# A nanobody against a CBS domain-containing protein

The target is a CBS domain-containing protein: MKTGTACNRTVFCVDGNESAREASRLMREHHVGDLVITREERGRRVPVGLVTDRDLVLEVLAQDIDPEMVTVGDLFTGPRLITAAVDEDLEDTVHSMRSHGVRRVPVVDKDGALVGIITMDDMLGLMAGQLLDVTRLISRQTEIEVERRQA

The starting nanobody, numbered sequentially along the chain like the target: QVQLVESGGGSVQAGGSLRLSCAASGSTISDYNMGWYRQAPGKQRELVAAILRSGSTNYADFVKGRFTISRDNAKNTVYLQMNSLKPEDTAVYYCKAREIIYGGGEPAYDYWGQGTQVTVSS

In silico complex, binder last:
């Protein structure tokens, strides 16, 4: 399975110049726990950072930084943004996430433009679905065996 | 990782000035969000000023324009210029470096200096 097939393509974005306060409001408004920080490049959205509700708690509130006087770009962008290619194998994305210790990564196309986001929760959902399919196969085999025993 | 050593503390009369220095070694300070914190006896440690990796600054409300945080990357040092000092500013002042390697990933680490005493006499 390709990472692009597994990723969530409904992604909420924020410009790096938006305040931490505004990022919090956007998370509440859209009922999401993360935003991809983007810049526009040749009419395309390019991810430059990632901010989560946990990041805002730990890096703004817990640090006593005024959320109106700091931007998400000041806090959460940098050269160390980990991304995944849309056409790479999902297994490679999982290994990359594990080795870098990240629970979510933006997914990009060949030009670096934002396609979606993939999270640990998305991967757990895929695994749970596969386990359910196996369970249904086992249940159907039991039903067939019972039917064969009846005259 | 990074080691921080504060200096420049001391005793001063109200209305005076001090300049605190935080010299870093082991890592480049431009990779960290840097801050000055203070702790008076019986009180919780509180933010005084922060200078972020981007160069942006943030100040506590009680500073009211009296203090200025700055950074010299060539000397790997962060400064706190404290003007118009008041007795209420008496505290141990700590330098902190906070590393944020991965947004949305592993928890960041705080590295603290030993602190330097500032005493302001009325």
């Amino acid at each position: 399975m390709k990472t692009g097939t597994a990723c969530n393509r409904t992604v909420f974005c924020v410009d790096g110049n938006e305040s931490a306060r505004e990022a919090s409001r956007l998370m509440r408004e859209h009922h999401v726990g993360d935003l991809v920080i983007t810049r526009e490049e040749r009419g395309r959205r390019v991810p430059v950072g990632l901010v989560t509700d946990r990041d805002l708690v730990l890096e703004v509130l817990a640090q006593d930084i005024d959320p109106e006087m700091v931007t998400v770009g000041d806090l959460f962008t940098g050269p160390r943004l980990i991304t995944a290619a849309v056409d790479e194998d999902l297994e490679d994305t999982v290994h990359s996430m594990r080795s870098h210790g990240v629970r979510r990564v933006p997914v990009v196309d060949k030009d670096g433009a934002l396609v979606g986001i993939i999270t640990m929760d998305d991967m757990l959902g895929l695994m749970a679905g596969q386990l359910l399919d196996v369970t249904r196969l086992i249940s159907r085999q039991t039903e067939i065996e019972v039917e064969r025993r009846q005259a | 990782q990074v080691q921080l050593v504060e200096s420049g503390g001391g005793s001063v009369q109200a209305g005076g000035s001090l300049r605190l220095s935080c010299a870093a070694s082991g890592s480049t300070i431009s990779d960290y969000n840097m801050g000055w914190y203070r702790q008076a006896p019986g009180k919780q440690r509180e933010l005084v000023a922060a200078i972020l990796r981007s160069g942006s600054t943030n100040y506590a409300d009680f500073v009211k324009g009296r203090f200025t945080i700055s950074r010299d990357n060539a000397k790997n040092t962060v400064y706190l210029q404290m003007n118009s000092l008041k007795p209420e500013d008496t505290a141990v002042y700590y330098c902190k470096a906070r590393e944020i390697i991965y947004g949305g990933g592993e928890p960041a680490y705080d590295y603290w200096g030993q602190g330097t005493q500032v005493t302001v006499s009325s």

All structures and outcomes here are computed predictions, and none has been measured in a laboratory.

## The CDR3 tip and the surface around target Asp74

The first mutant changes binder Gly103 to Ala, in CDR3, and predicted binding is weaker. The glycine only grazes target Leu50 and Asp55, and with alanine the model cannot place the nanobody reliably. A methyl group may restrict the loop without offering a useful interaction in return. The starting design remains the running best.

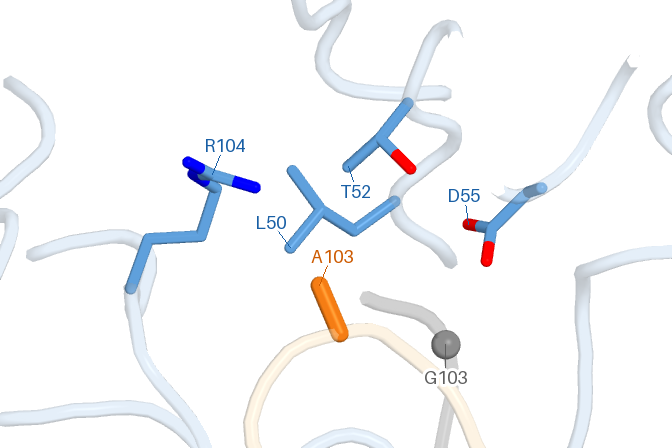
Gly103 to Ala is laid onto the earlier pose near target Leu50, Thr52, Asp55 and Arg104, with the old side chain gray, the new one orange and target residues blue. The close-ups each come from a single predicted structure, whose polar contacts are dashed; the description keeps to bonds found in a majority of the models.

In CDR2, Asn58 to Leu is predicted to be neutral. The asparagine brushes target Ile65, Asp66 and Met69, whereas leucine rests against Ile65 and Val70. A hydrocarbon side chain is a natural partner for these nonpolar loop residues, but the closer contact brings no evident gain, and the mutation is not kept.

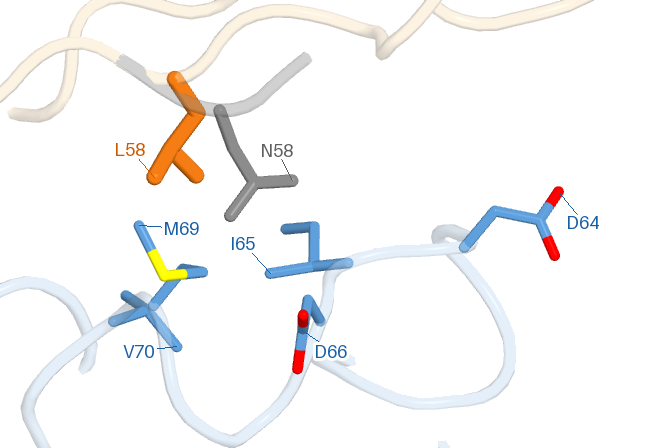
Asn58 to Leu is shown with target Asp64, Ile65, Asp66, Met69 and Val70.

Changing Asn33 to Leu, in CDR1, gives a mutant that underperforms in silico. Asn33 lies at the edge of target Leu75, so a second leucine might seem a good match, yet the complex becomes uncertain. The faint original contact does not explain the loss.

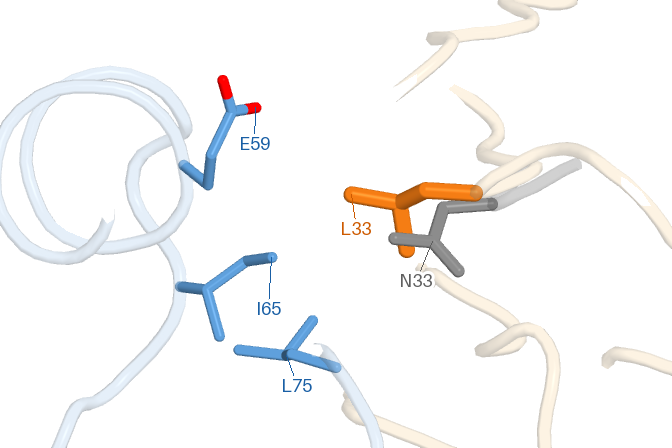
Asn33 to Leu is shown with target Glu59, Ile65 and Leu75.

With Ser54 to His, in CDR2, the modelled interface deteriorates. The serine sits against target Asp74 and hydrogen bonds to it, while the histidine mutant has no dependable binding geometry. Histidine can also donate a hydrogen bond, but its ring may be too large to do so from the place a small hydroxyl occupies.

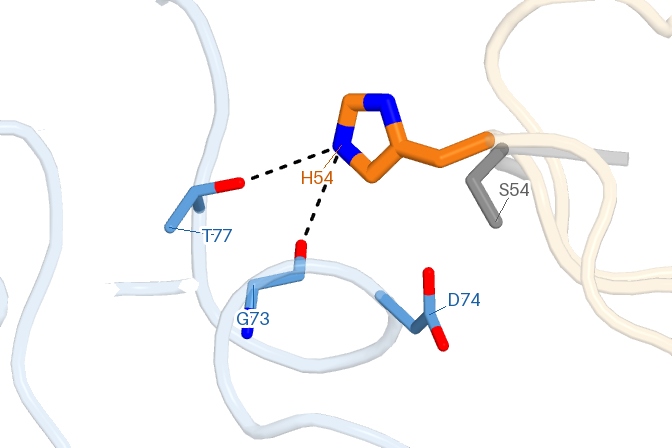
Ser54 to His is shown with target Gly73, Asp74 and Thr77.

The next mutant combines Asn33 to Ala with Ser54 to Val and is much less likely to bind, by the model. No trustworthy arrangement replaces the light touch on target Leu75 and the hydrogen bond to Asp74. Valine has no side-chain donor for the aspartate, which could contribute, but the two mutations cannot be judged separately. The binder keeps Asn33 and Ser54.

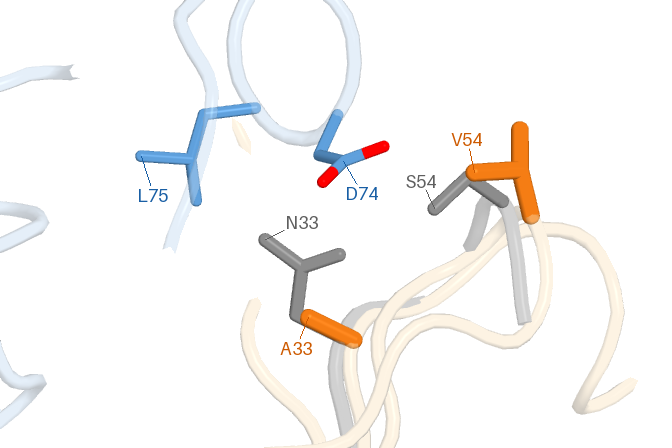
Asn33 to Ala and Ser54 to Val are laid onto the earlier pose beside target Asp74 and Leu75.

## The flanks of CDR3 and the target's helices

Ile101 to Tyr, in CDR3, is predicted to be deleterious. The isoleucine has no consistent partner on the target in the starting design, yet the tyrosine mutant cannot be docked with confidence. Contacts offer no explanation, although exchanging a β-branched side chain for an aromatic one could alter the shape of the loop.

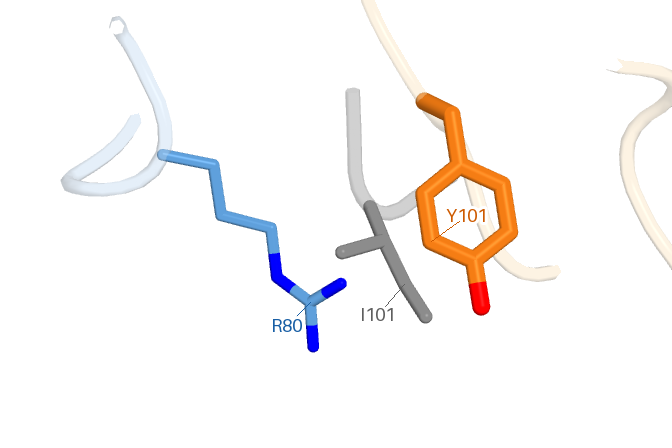
Ile101 to Tyr is shown with target Arg80.

Nearer the base of CDR3, Arg98 to Met leaves predicted binding about the same. Arginine lies against target Glu59 and Gln63 and forms a salt bridge with the glutamate, whereas uncharged methionine only skims Gln63. Other contacts appear: binder Tyr102 meets target Gly78, binder Pro107 meets target Leu58, and the backbone of binder Ala108 hydrogen bonds to Glu59. These may compensate for the missing charge pair. The running best retains Arg98.

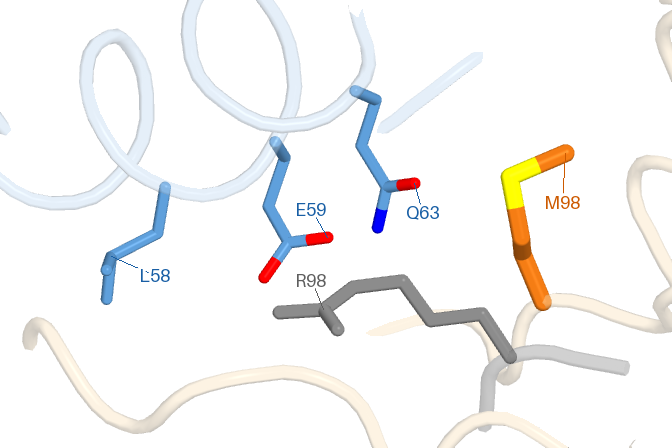
Arg98 to Met is shown with target Leu58, Glu59 and Gln63.

A CDR2 double mutant, Leu52 to Ile with Asn58 to Ala, has far weaker predicted binding. Leu52 originally leans on target Asp74 and Leu75, and Asn58 lightly meets the loop around Ile65. The mutant's placement is unreliable. Isoleucine branches closer to the backbone than leucine and alanine has little reach, so either or both could leave this surface poorly covered.

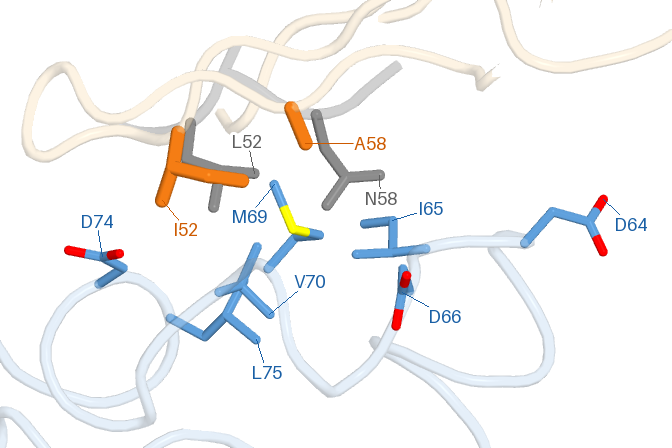
Leu52 to Ile and Asn58 to Ala are shown with target Ile65, Asp66, Met69, Val70, Asp74 and Leu75.

When Ser56 to Glu in CDR2 is paired with Ile100 to Leu in CDR3, the modelled interface deteriorates sharply. Ser56 donates a hydrogen bond to target Asp74 and Ile100 just reaches Leu75, but the model finds no convincing complex for the mutant. Glutamate would put a negative charge beside the aspartate, making repulsion a plausible cause, though a contribution from Leu100 cannot be excluded. Neither double mutant is carried forward.

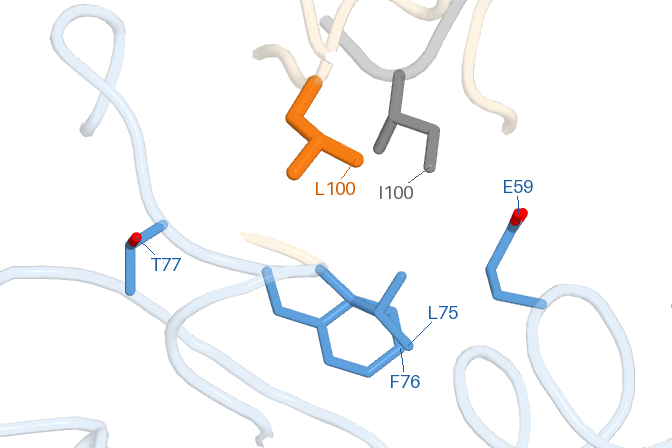
Ile100 to Leu is shown with target Glu59, Leu75, Phe76 and Thr77.

## CDR3 against the target's strands

Binder Gly104 to Pro, at the CDR3 tip, is predicted to be strongly deleterious. The glycine passes lightly over target Thr52, Asp55, Arg103 and Arg104, and with proline the nanobody has no well-defined position. Proline restricts the backbone and removes its amide hydrogen, either of which could matter where a loop runs so close to the target.

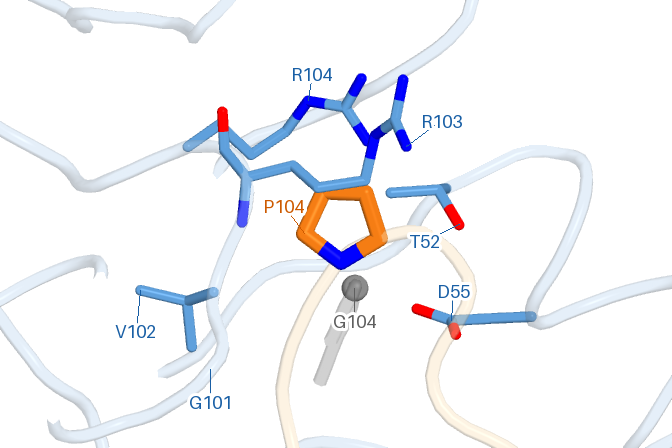
Binder Gly104 to Pro is laid onto the earlier pose near target Thr52, Asp55, Val102, Arg103 and Arg104.

With binder Gly103 to Asn, predicted binding is stronger. Where glycine made only glancing contact, asparagine nestles against target Leu50, Ile82 and Val102 and hydrogen bonds to the backbone of target Ile82 and Arg104. Its neighbor, binder Tyr102, gains a backbone-to-backbone hydrogen bond with Leu50 and a contact with target Gly78.

The site appears to combine nonpolar walls with accessible backbone groups. An amide can both donate and accept hydrogen bonds there, which would explain why asparagine helps where alanine does not. This mutant becomes the running best.

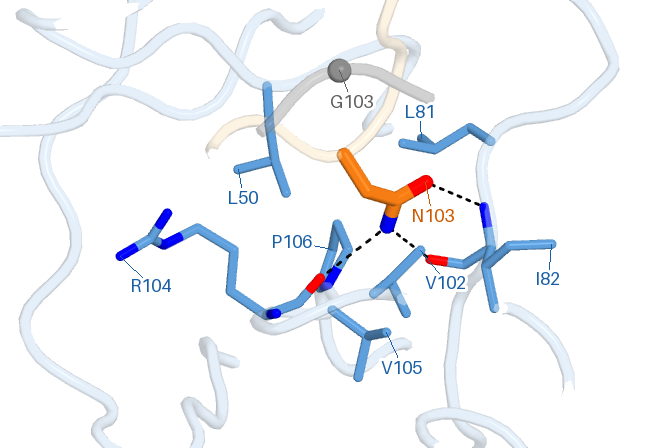
Binder Gly103 to Asn is shown with target Leu50, Leu81, Ile82, Val102, Arg104, Val105 and Pro106.

Replacing that residue, Asn103 to Ile, gives a mutant that underperforms in silico by a wide margin. The asparagine's snug fit and hydrogen bonds give way to an uncertain complex. Isoleucine looks suited to target Leu50, Ile82 and Val102, but its side chain cannot bond to the target backbone, and its branching may crowd the loop. Together with the alanine result, this suggests that nonpolar bulk is no substitute for the amide. Asn103 stays.

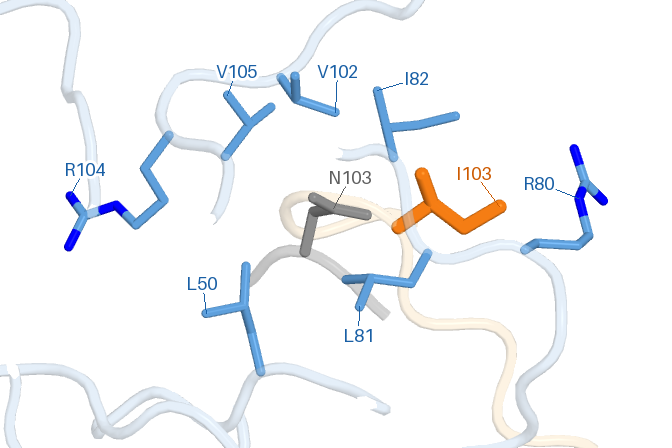
Binder Asn103 to Ile is shown with target Leu50, Arg80, Leu81, Ile82, Val102, Arg104 and Val105.

## The target's Ile65 loop and neighboring helices

The modelled interface improves when Asn58 to Ile in CDR2 is combined with Glu106 to Gly in CDR3. Ile58 settles against target Ile65, replacing loose contacts with Ile65, Asp66 and Val70. Binder Glu106 had only brushed target Arg54, Gly101 and Arg103, while the glycine hydrogen bonds to Arg54 through its backbone.

Elsewhere, binder Arg53 comes to rest on target Pro79, binder Ser56 regains its hydrogen bond to Asp74, and the backbone of binder Gly104 bonds to target Arg104. Binder Leu52 loses a contact with Val70. A better nonpolar match and a more pliable CDR3 are both plausible reasons for the gain, but neither mutation is tested alone. Both enter the running best.

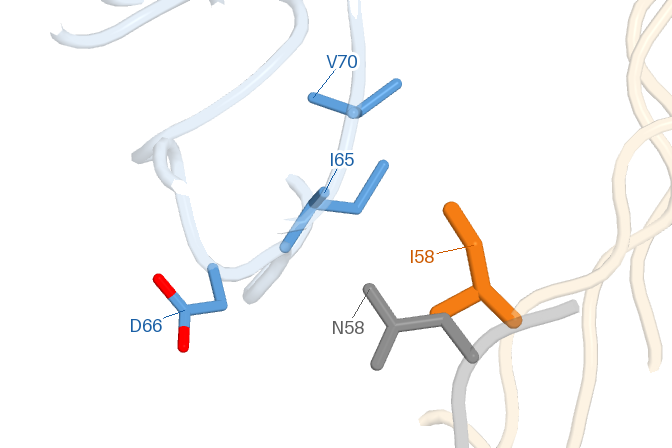
Asn58 to Ile is shown with target Ile65, Asp66 and Val70.

From this design, Ile58 to Ser is less likely to bind, by the model. Serine makes no lasting contact with the target, so the interaction with Ile65 disappears, and binder Arg53 also loses its hold on Pro79. A short polar side chain probably cannot cover this nonpolar spot. Ile58 is retained, although its advantage over serine does not establish an advantage over the original asparagine.

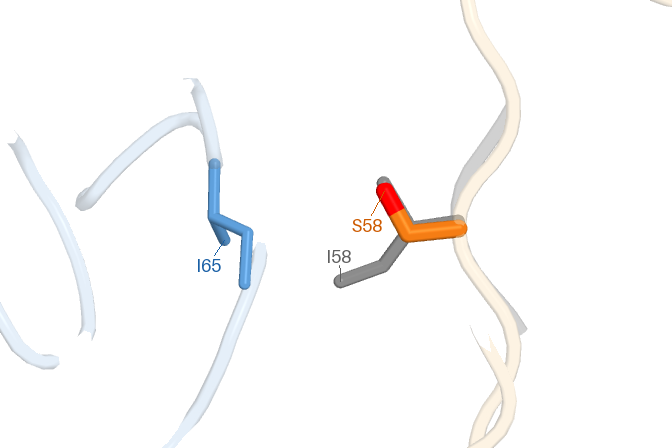
Ile58 to Ser is shown with target Ile65.

Also in CDR2, Leu52 to Phe is predicted to be beneficial. Phenylalanine preserves the leucine's contacts with target Asp74 and Leu75 and extends to Val70. The broader ring appears to span the surface between the target's loop and helix more fully. The mutation joins the running best.

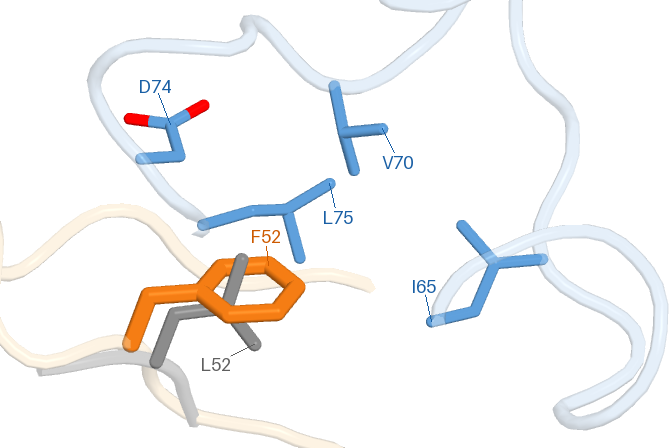
Leu52 to Phe is shown with target Ile65, Val70, Asp74 and Leu75.

In CDR3, Ala108 to Asn weakens predicted binding. Alanine is in marginal contact with target Glu59, and asparagine forms a hydrogen bond to it, so the contacts alone do not account for the result. The bond may fail to repay the cost of stripping water from the polar groups or accommodating a larger residue. Ala108 is kept.

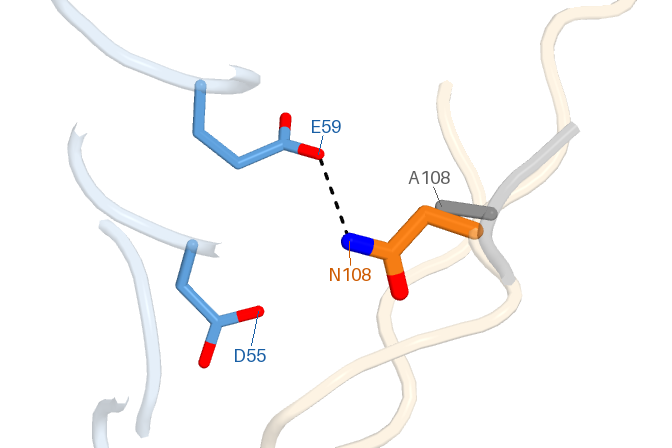
Ala108 to Asn is shown with target Asp55 and Glu59.

## The assembled interface

The best design overall carries Leu52 to Phe, Asn58 to Ile, Gly103 to Asn and Glu106 to Gly. Its predicted binding is much stronger than that of the starting nanobody, and its interface is modelled with confidence.

Its sequence is: QVQLVESGGGSVQAGGSLRLSCAASGSTISDYNMGWYRQAPGKQRELVAAIFRSGSTIYADFVKGRFTISRDNAKNTVYLQMNSLKPEDTAVYYCKAREIIYNGGGPAYDYWGQGTQVTVSS

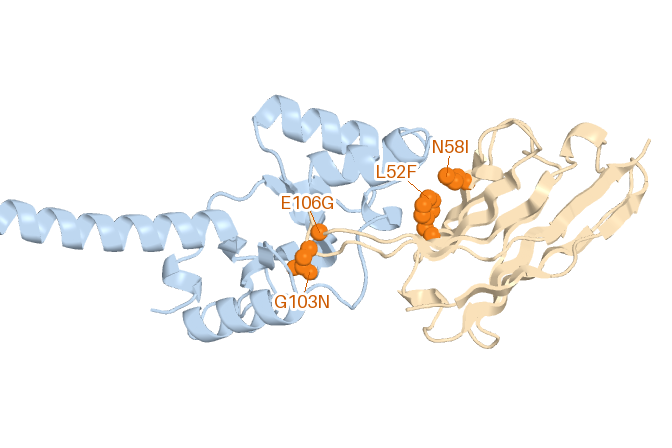
The whole final complex is shown with the target pale blue, the binder pale orange and the side chains that differ from the start as orange spheres.

## What this target wants from a binder

The predictions favor a CDR3 that engages the target's backbone. Binder position 103 prefers asparagine, which fits among target Leu50, Ile82 and Val102 while hydrogen bonding to the main chain. Beside it, binder Tyr102 pairs with the Leu50 backbone and lies along target Thr77, Gly78, Arg80 and Leu81. Binder Gly104 and Gly105 bond through their backbones to target Arg104 and Asp55, and binder Ile101 now rests on Asp55. Glycine at binder position 106 suits this arrangement, though its own contribution is unresolved.

In CDR2, the model favors an aromatic ring at position 52 over target Val70, Asp74 and Leu75, isoleucine rather than serine at 58 against target Ile65, and small hydroxyl side chains at 54 and 56 for target Asp74. Binder Tyr37 and Lys96 hydrogen bond to target Gln63, and binder Asp31 forms a salt bridge with target Arg80, but these positions are untested. The salt bridge from binder Arg98 to target Glu59 persists, although it appears replaceable in the starting design.

On the binder, the predictions argue against alanine or isoleucine at 103, proline at 104, histidine at 54, leucine at 33, tyrosine at 101 and asparagine at 108. With less certainty, they also discourage a negative charge facing target Asp74. An added contact is not always an advantage: the model favors side chains whose shape and hydrogen-bonding groups both match the site.